# Mutating a nanobody against a bacteriocin immunity protein

The starting design is a 116-residue nanobody (VHH) that sits with all three CDR loops against a helical surface of its target, a bacteriocin immunity protein from Lactobacillales.

Target sequence: MYFLKDTKKKEAIREISLLVNYLESRDDKSSGLLDIIDVLKQVYKNLEDAKNPEALLNKLINYIRSVAMQYKIHFPSKEEKLIIDLEVLGQRAGLNGRYMADFSDKSQFYSLLENIPRHN

Starting nanobody: EVQLVESGGGLVQAGGSLGLSCSASGLDFELYRMGWYRQAPGKQREFVARINTVDITKYADTVKGRFTISRDNAKNTVYLQMNSLKPEDTAVYYCSSVNIIGEYYWGQGTLVTVSS

Residues are numbered sequentially along each chain, not by an antibody scheme. In the binder's CDR1, D28 and E30 form salt bridges with target R14, and L31 lies against target R14 and L18. In CDR2, T53 hydrogen-bonds to target N21, while V54 and I56 rest on target Y22 and S25, respectively. In CDR3, N99 meets target Y44, I100 sits among target S17, V20, K41 and Y44, and I101 covers target K41, Y44 and K45.

All structures and binding effects here are predictions from computer-built interfaces, not measurements. Each design is made from and compared with the parent sequence, meaning the best one so far.

Design 1. V54L+I100L ranks worse than the starting sequence. In the parent, V54 contacts target Y22, and I100 reaches from target S17 and V20 across to K41 and Y44. The mutant cannot be placed reliably on the target, so its contacts are unknown and neither leucine can be singled out.

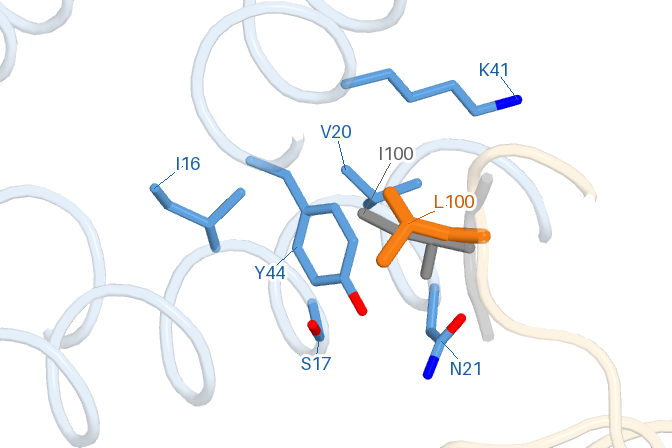
I100L beside target S17, V20, K41 and Y44, with the old side chain in gray, the new one in orange and target residues in blue. The close-ups each come from a single predicted structure, whose polar contacts are dashed; only those that persist from model to model count as bonds in the text.

Design 2. With R33I+V98E the modelled interaction gets stronger, and this becomes the parent sequence. Neither original residue has a steady target contact. I33 in CDR1 only grazes target N21, and E98 in CDR3 gains no partner. Elsewhere, binder N52 gains a hydrogen bond to the target N21 backbone, E30 and V54 settle against target R14 and L18, and N99 loses its packing with target Y44. The benefit may be indirect, through loop positioning, and cannot be assigned to either mutation.

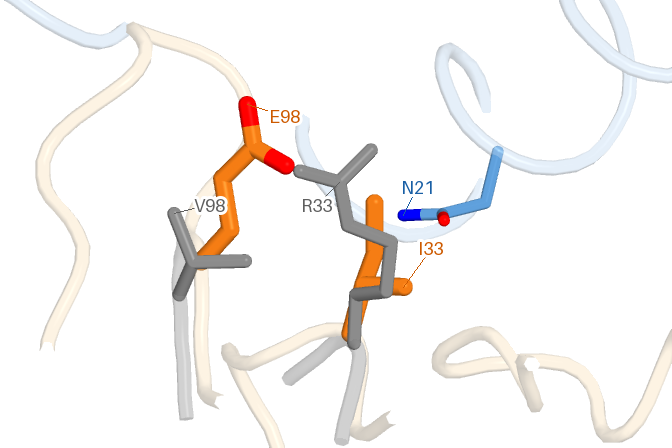
R33I+V98E, shown with target N21.

Design 3. V54I+I101H is predicted to bind far worse. The parent's V54 nestles among target L18, N21 and Y22, and I101 lies along target K41, Y44 and K45. No dependable pose emerges for the mutant. Extra bulk at 54 or a polar ring at 101 could each disturb that packing.

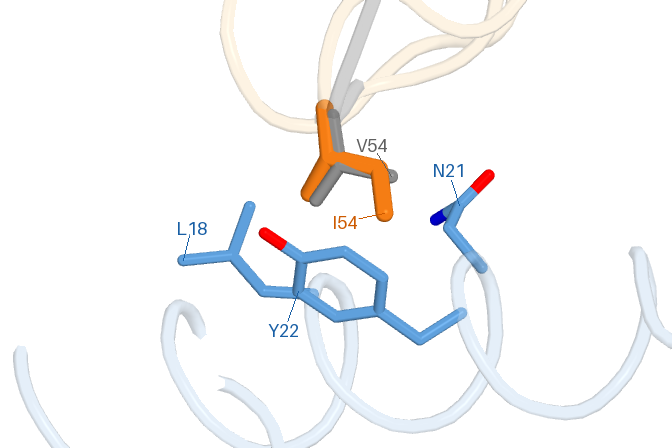
V54I laid onto the parent's pose, near target L18, N21 and Y22.

Design 4. I56T+I100L ranks far worse than the parent sequence. It replaces the isoleucine resting on target S25 and the one spanning target S17, V20, K41 and Y44, and the binder's placement becomes uncertain. I100L is shared with design 1, which makes it a suspect, although neither design isolates it.

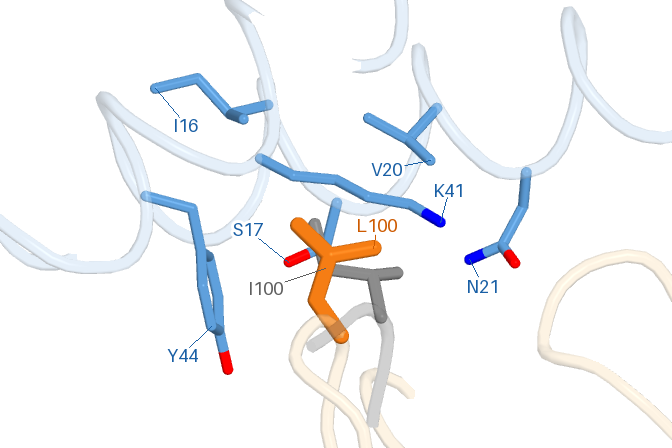
I100L among target S17, V20, K41 and Y44.

Design 5. Y104R is predicted to bind better and is carried forward. Neither tyrosine nor arginine at this CDR3 position holds a steady contact with the target, and the only other change is that binder I100 loses its packing against target K41. The contacts do not explain the gain.

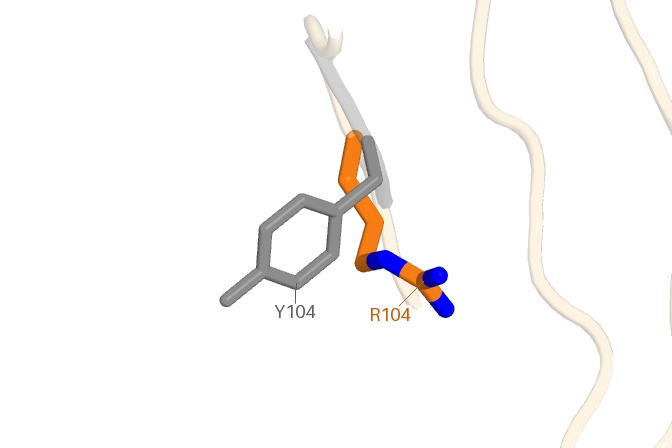
Y104R, with no target residue close enough to draw.

Design 6. I101W makes the modelled interaction much weaker. Isoleucine fits against target K41, Y44 and K45, where a tyrosine ring and the hydrocarbon stems of lysines can offer a nonpolar surface. With tryptophan there is no well-defined binding position. Its large, rigid ring probably does not fit the space, hydrophobic though it is.

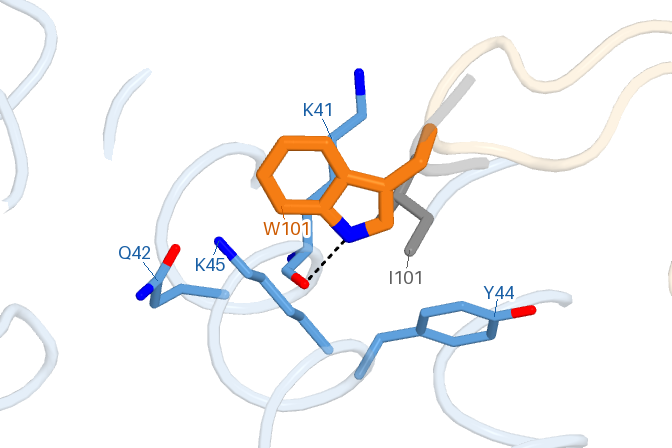
I101W beside target K41, Q42, Y44 and K45.

Design 7. D28R+V54T ranks worse. Where D28 only brushes target K10, R28 lies against it and hydrogen-bonds to its backbone, and binder L31 gains target I13. However, T54 keeps just a faint touch on target L18 and Y22, where valine fits against both and N21. The binder also loses E30's salt bridge to target R14, N52's hydrogen bond to target S25 and T53's packing with target N21. Threonine resembles valine in shape, but its hydroxyl may suit this largely nonpolar patch poorly.

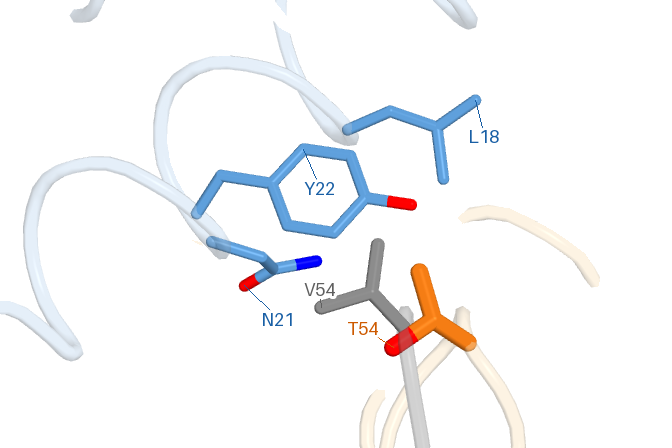
V54T next to target L18, N21 and Y22.

Design 8. On its own, I100L is predicted to bind far worse. Leucine keeps the contacts with target S17, V20 and Y44 and adds K41, while neighboring binder I101 loses its hold on that lysine. The two side chains are isomers, so the penalty probably comes from shape: moving the branch away from the backbone may change how CDR3 seats. This mutation could also account for designs 1 and 4.

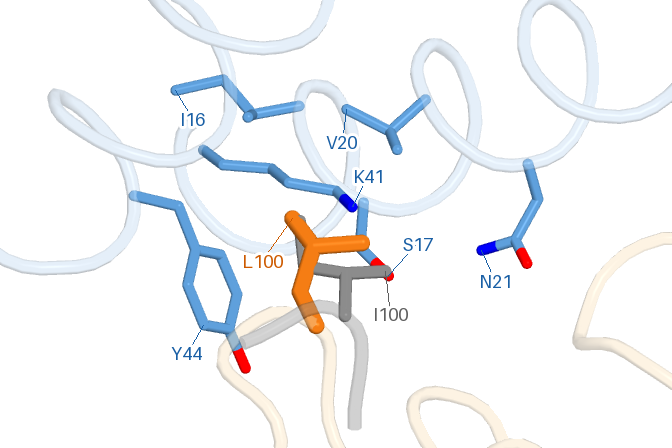
I100L with target I16, S17, V20, N21, K41 and Y44.

Design 9. D28R alone strengthens the modelled interaction and joins the parent sequence. Arginine again turns a glancing contact with target K10 into packing and a backbone hydrogen bond, plausibly through its longer reach. Binder L31 gains target I13 and I100 regains target K41, although E30 loses its salt bridge to target R14. Since design 7 differs only by V54T, that mutation accounts for its poorer ranking.

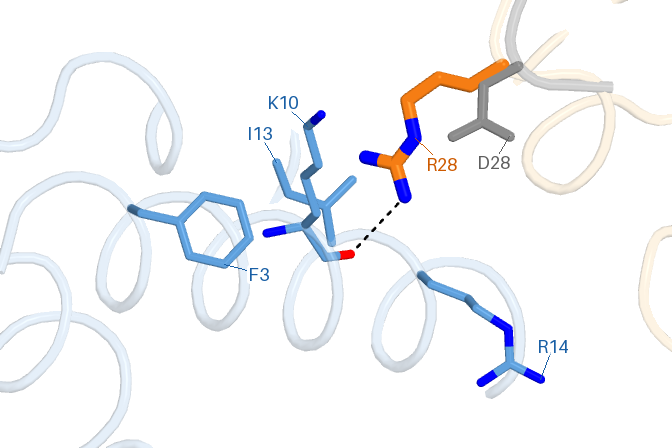
D28R near target F3, K10, I13 and R14.

Design 10. N99H+I101R ranks far worse. In the parent, both residues lean on target Y44, and I101 also contacts target K41 and K45. The mutant has no trustworthy pose. An arginine beside these lysines may be repelled, but its effect cannot be separated from that of the histidine.

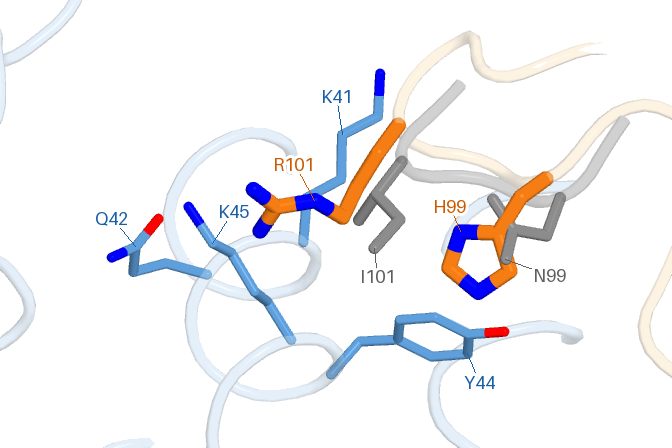
N99H+I101R laid onto the parent's pose, with target K41, Q42, Y44 and K45.

Design 11. For I100W, predicted binding is far worse. Isoleucine occupies the space bounded by target S17, V20, K41 and Y44, whereas the tryptophan variant cannot be positioned with confidence. A site that disfavors even leucine probably has little room for a bulky aromatic ring.

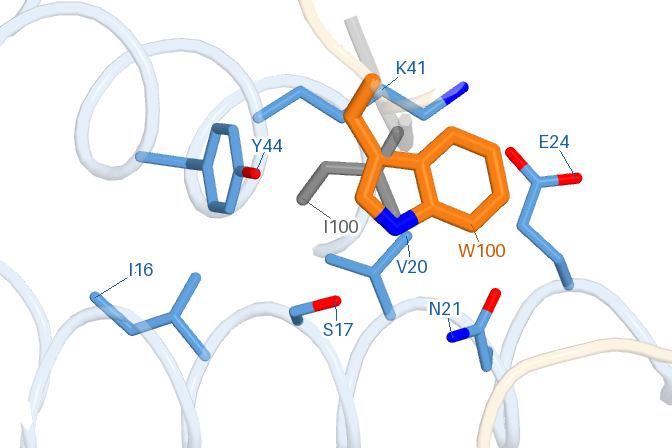
I100W among target S17, V20, E24, K41 and Y44.

Design 12. I33R+T53G ranks better and becomes the parent sequence. Position 33 returns to its original arginine, giving up a marginal contact with target N21. G53 loses threonine's hydrogen bond and packing with N21 and only skims target L18 and N21. These losses do not explain the improvement. Glycine might let CDR2 adopt a more comfortable backbone shape, but neither mutation is tested alone.

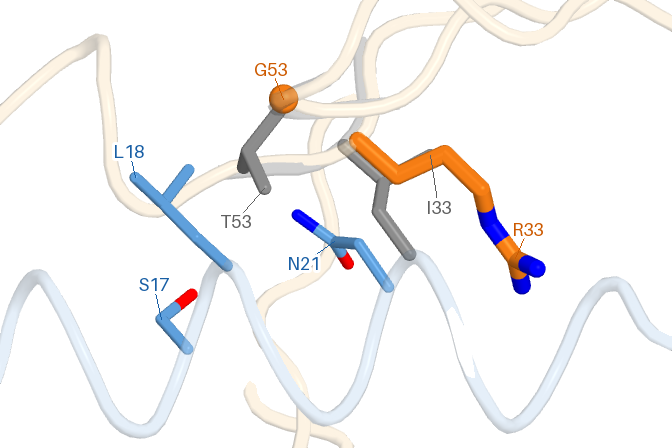
I33R+T53G, shown with target S17, L18 and N21.

Design 13. With L31K+I100V the modelled interaction gets much weaker. The parent's L31 rests against target I13 and R14, and I100 fills its site between target V20 and Y44. No reliable arrangement is found for the mutant. Lysine would bring positive charge near R14 and valine shortens the side chain at 100, so either could contribute.

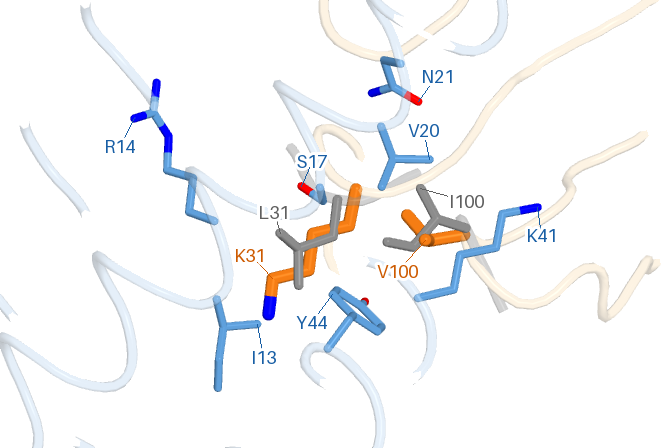
L31K+I100V with target I13, R14, S17, V20, K41 and Y44.

Design 14. N52T+I100V is predicted to bind worse. T52 still touches target N21 but lacks asparagine's hydrogen bonds to the N21 backbone and to S25. V100 keeps target S17, V20 and Y44 and loses K41. A new salt bridge from binder R33 to target E24 and packing of N99 against target Y44 apparently do not compensate. Both replacements may have too little reach.

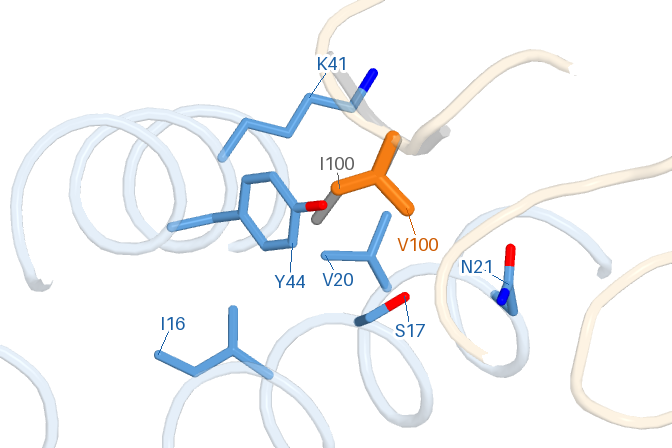
I100V beside target S17, V20, K41 and Y44.

Design 15. N99Q+I100V ranks far worse than the parent sequence. Locally it looks favorable: Q99 turns a slight touch on target Y44 into packing and a hydrogen bond, and V100 keeps isoleucine's partners. In CDR1, however, E30 loses its packing with target R14 and L31 loses target I13. The binder may shift as a whole, so that a gain in one loop costs contact in another.

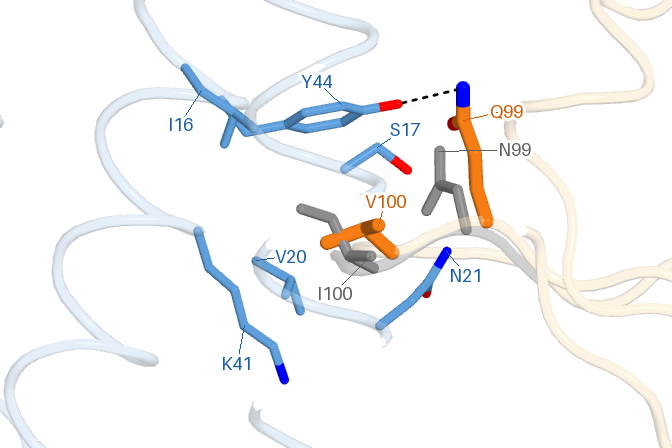
N99Q+I100V near target S17, V20, K41 and Y44.

Design 16. E30G greatly weakens the modelled interaction. Glutamate lies against target R14, whereas glycine makes no lasting contact. Binder R28 also loses its hydrogen bond to the target K10 backbone, and L31 loses target I13. Even without its earlier salt bridge, E30 appears to help hold CDR1 in place.

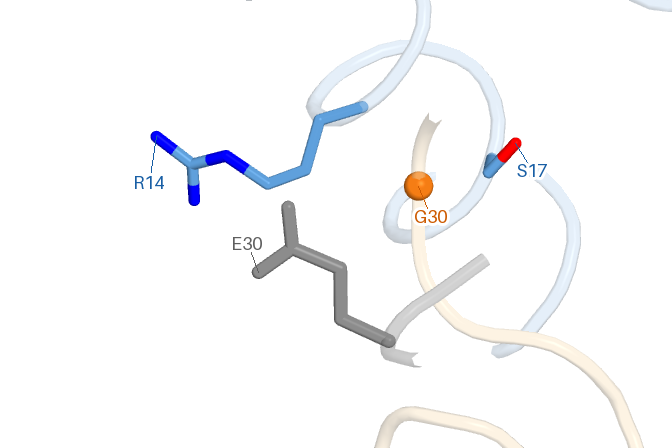
E30G near target R14 and S17, with the old binder laid onto the new pose.

Design 17. E30N+I100V is predicted to bind far worse. The shorter, neutral N30 hardly reaches target R14, and V100 loses target K41. Binder R28 and L31 no longer pack against target K10 and I13, respectively. The loosening of CDR1 resembles that with E30G, though valine may share the responsibility.

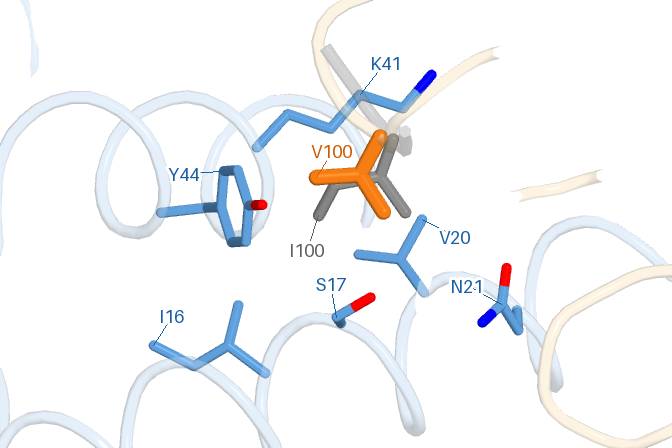
I100V with target I16, S17, V20, N21, K41 and Y44.

Design 18. I100E ranks far worse. Isoleucine's packing with target S17, V20, K41 and Y44 gives way to a backbone hydrogen bond with K41, and binder I101 loses its contact with that lysine. Despite the nearby positive charge, no salt bridge forms. The site seems to need nonpolar filling more than an opposite charge.

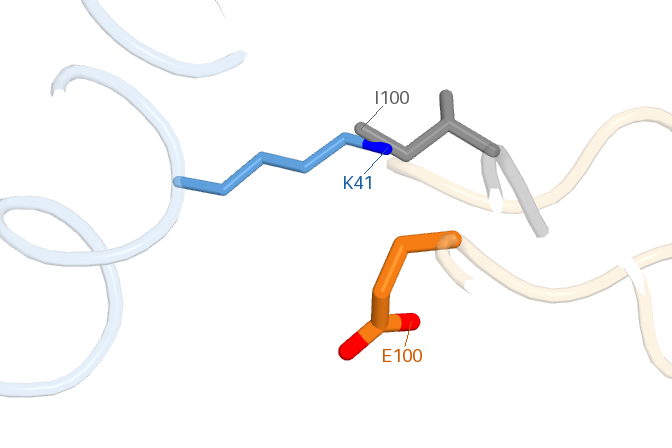
I100E and target K41, with the old binder laid onto the new pose.

Design 19. With E30F the modelled interaction gets much weaker. Phenylalanine lies against target R14 as glutamate does, but binder L31 loses its own contact with that arginine. The ring may displace its neighbor, and it removes a negative charge from beside R14, so simply touching this residue appears insufficient.

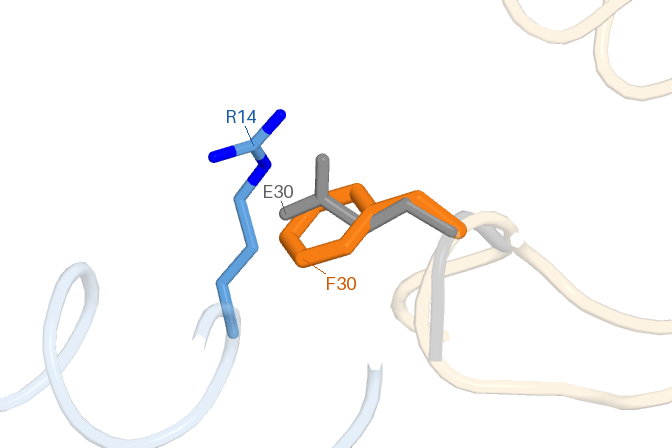
E30F beside target R14.

The best sequence overall is design 12, which ranks far better than the start and has a confidently predicted interface. It carries D28R+T53G+V98E+Y104R, with position 33 back at its original arginine.

Final nanobody: EVQLVESGGGLVQAGGSLGLSCSASGLRFELYRMGWYRQAPGKQREFVARINGVDITKYADTVKGRFTISRDNAKNTVYLQMNSLKPEDTAVYYCSSENIIGERYWGQGTLVTVSS

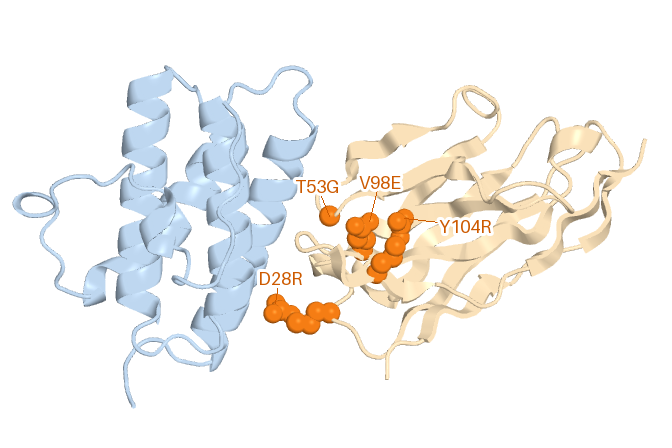
The final complex, with the target in pale blue, the binder in pale orange and side chains that differ from the start as orange spheres.

Against this target, the predictions favor isoleucine at binder positions 100 and 101, covering target S17, V20, K41, Y44 and K45. Shape seems to matter as much as hydrophobicity. Leucine, tryptophan and glutamate at 100 each rank far worse, as does tryptophan at 101. Valine at 100 and histidine or arginine at 101 appear only alongside other mutations, but always in poorer designs.

In CDR1, they favor arginine at 28 to reach target K10, glutamate at 30 beside target R14, and the nonpolar L31 against target I13 and R14. Removing the side chain at 30 or making it aromatic is best avoided. In CDR2, the favored design has N52 hydrogen-bonding to target N21 and S25, I56 on S25, and valine rather than polar threonine at 54 against target L18, N21 and Y22. The evidence for L31, N52 and I56 comes only from contacts and paired mutations.

Away from these main contacts, R104 is favored for reasons that remain unclear, while G53 and E98 belong to better designs without being individually tested. Overall, the predictions favor keeping the compact aliphatic contacts and E30 intact while extending CDR1 toward target K10, and they do not reward a new hydrogen bond or salt bridge that comes at the expense of that packing.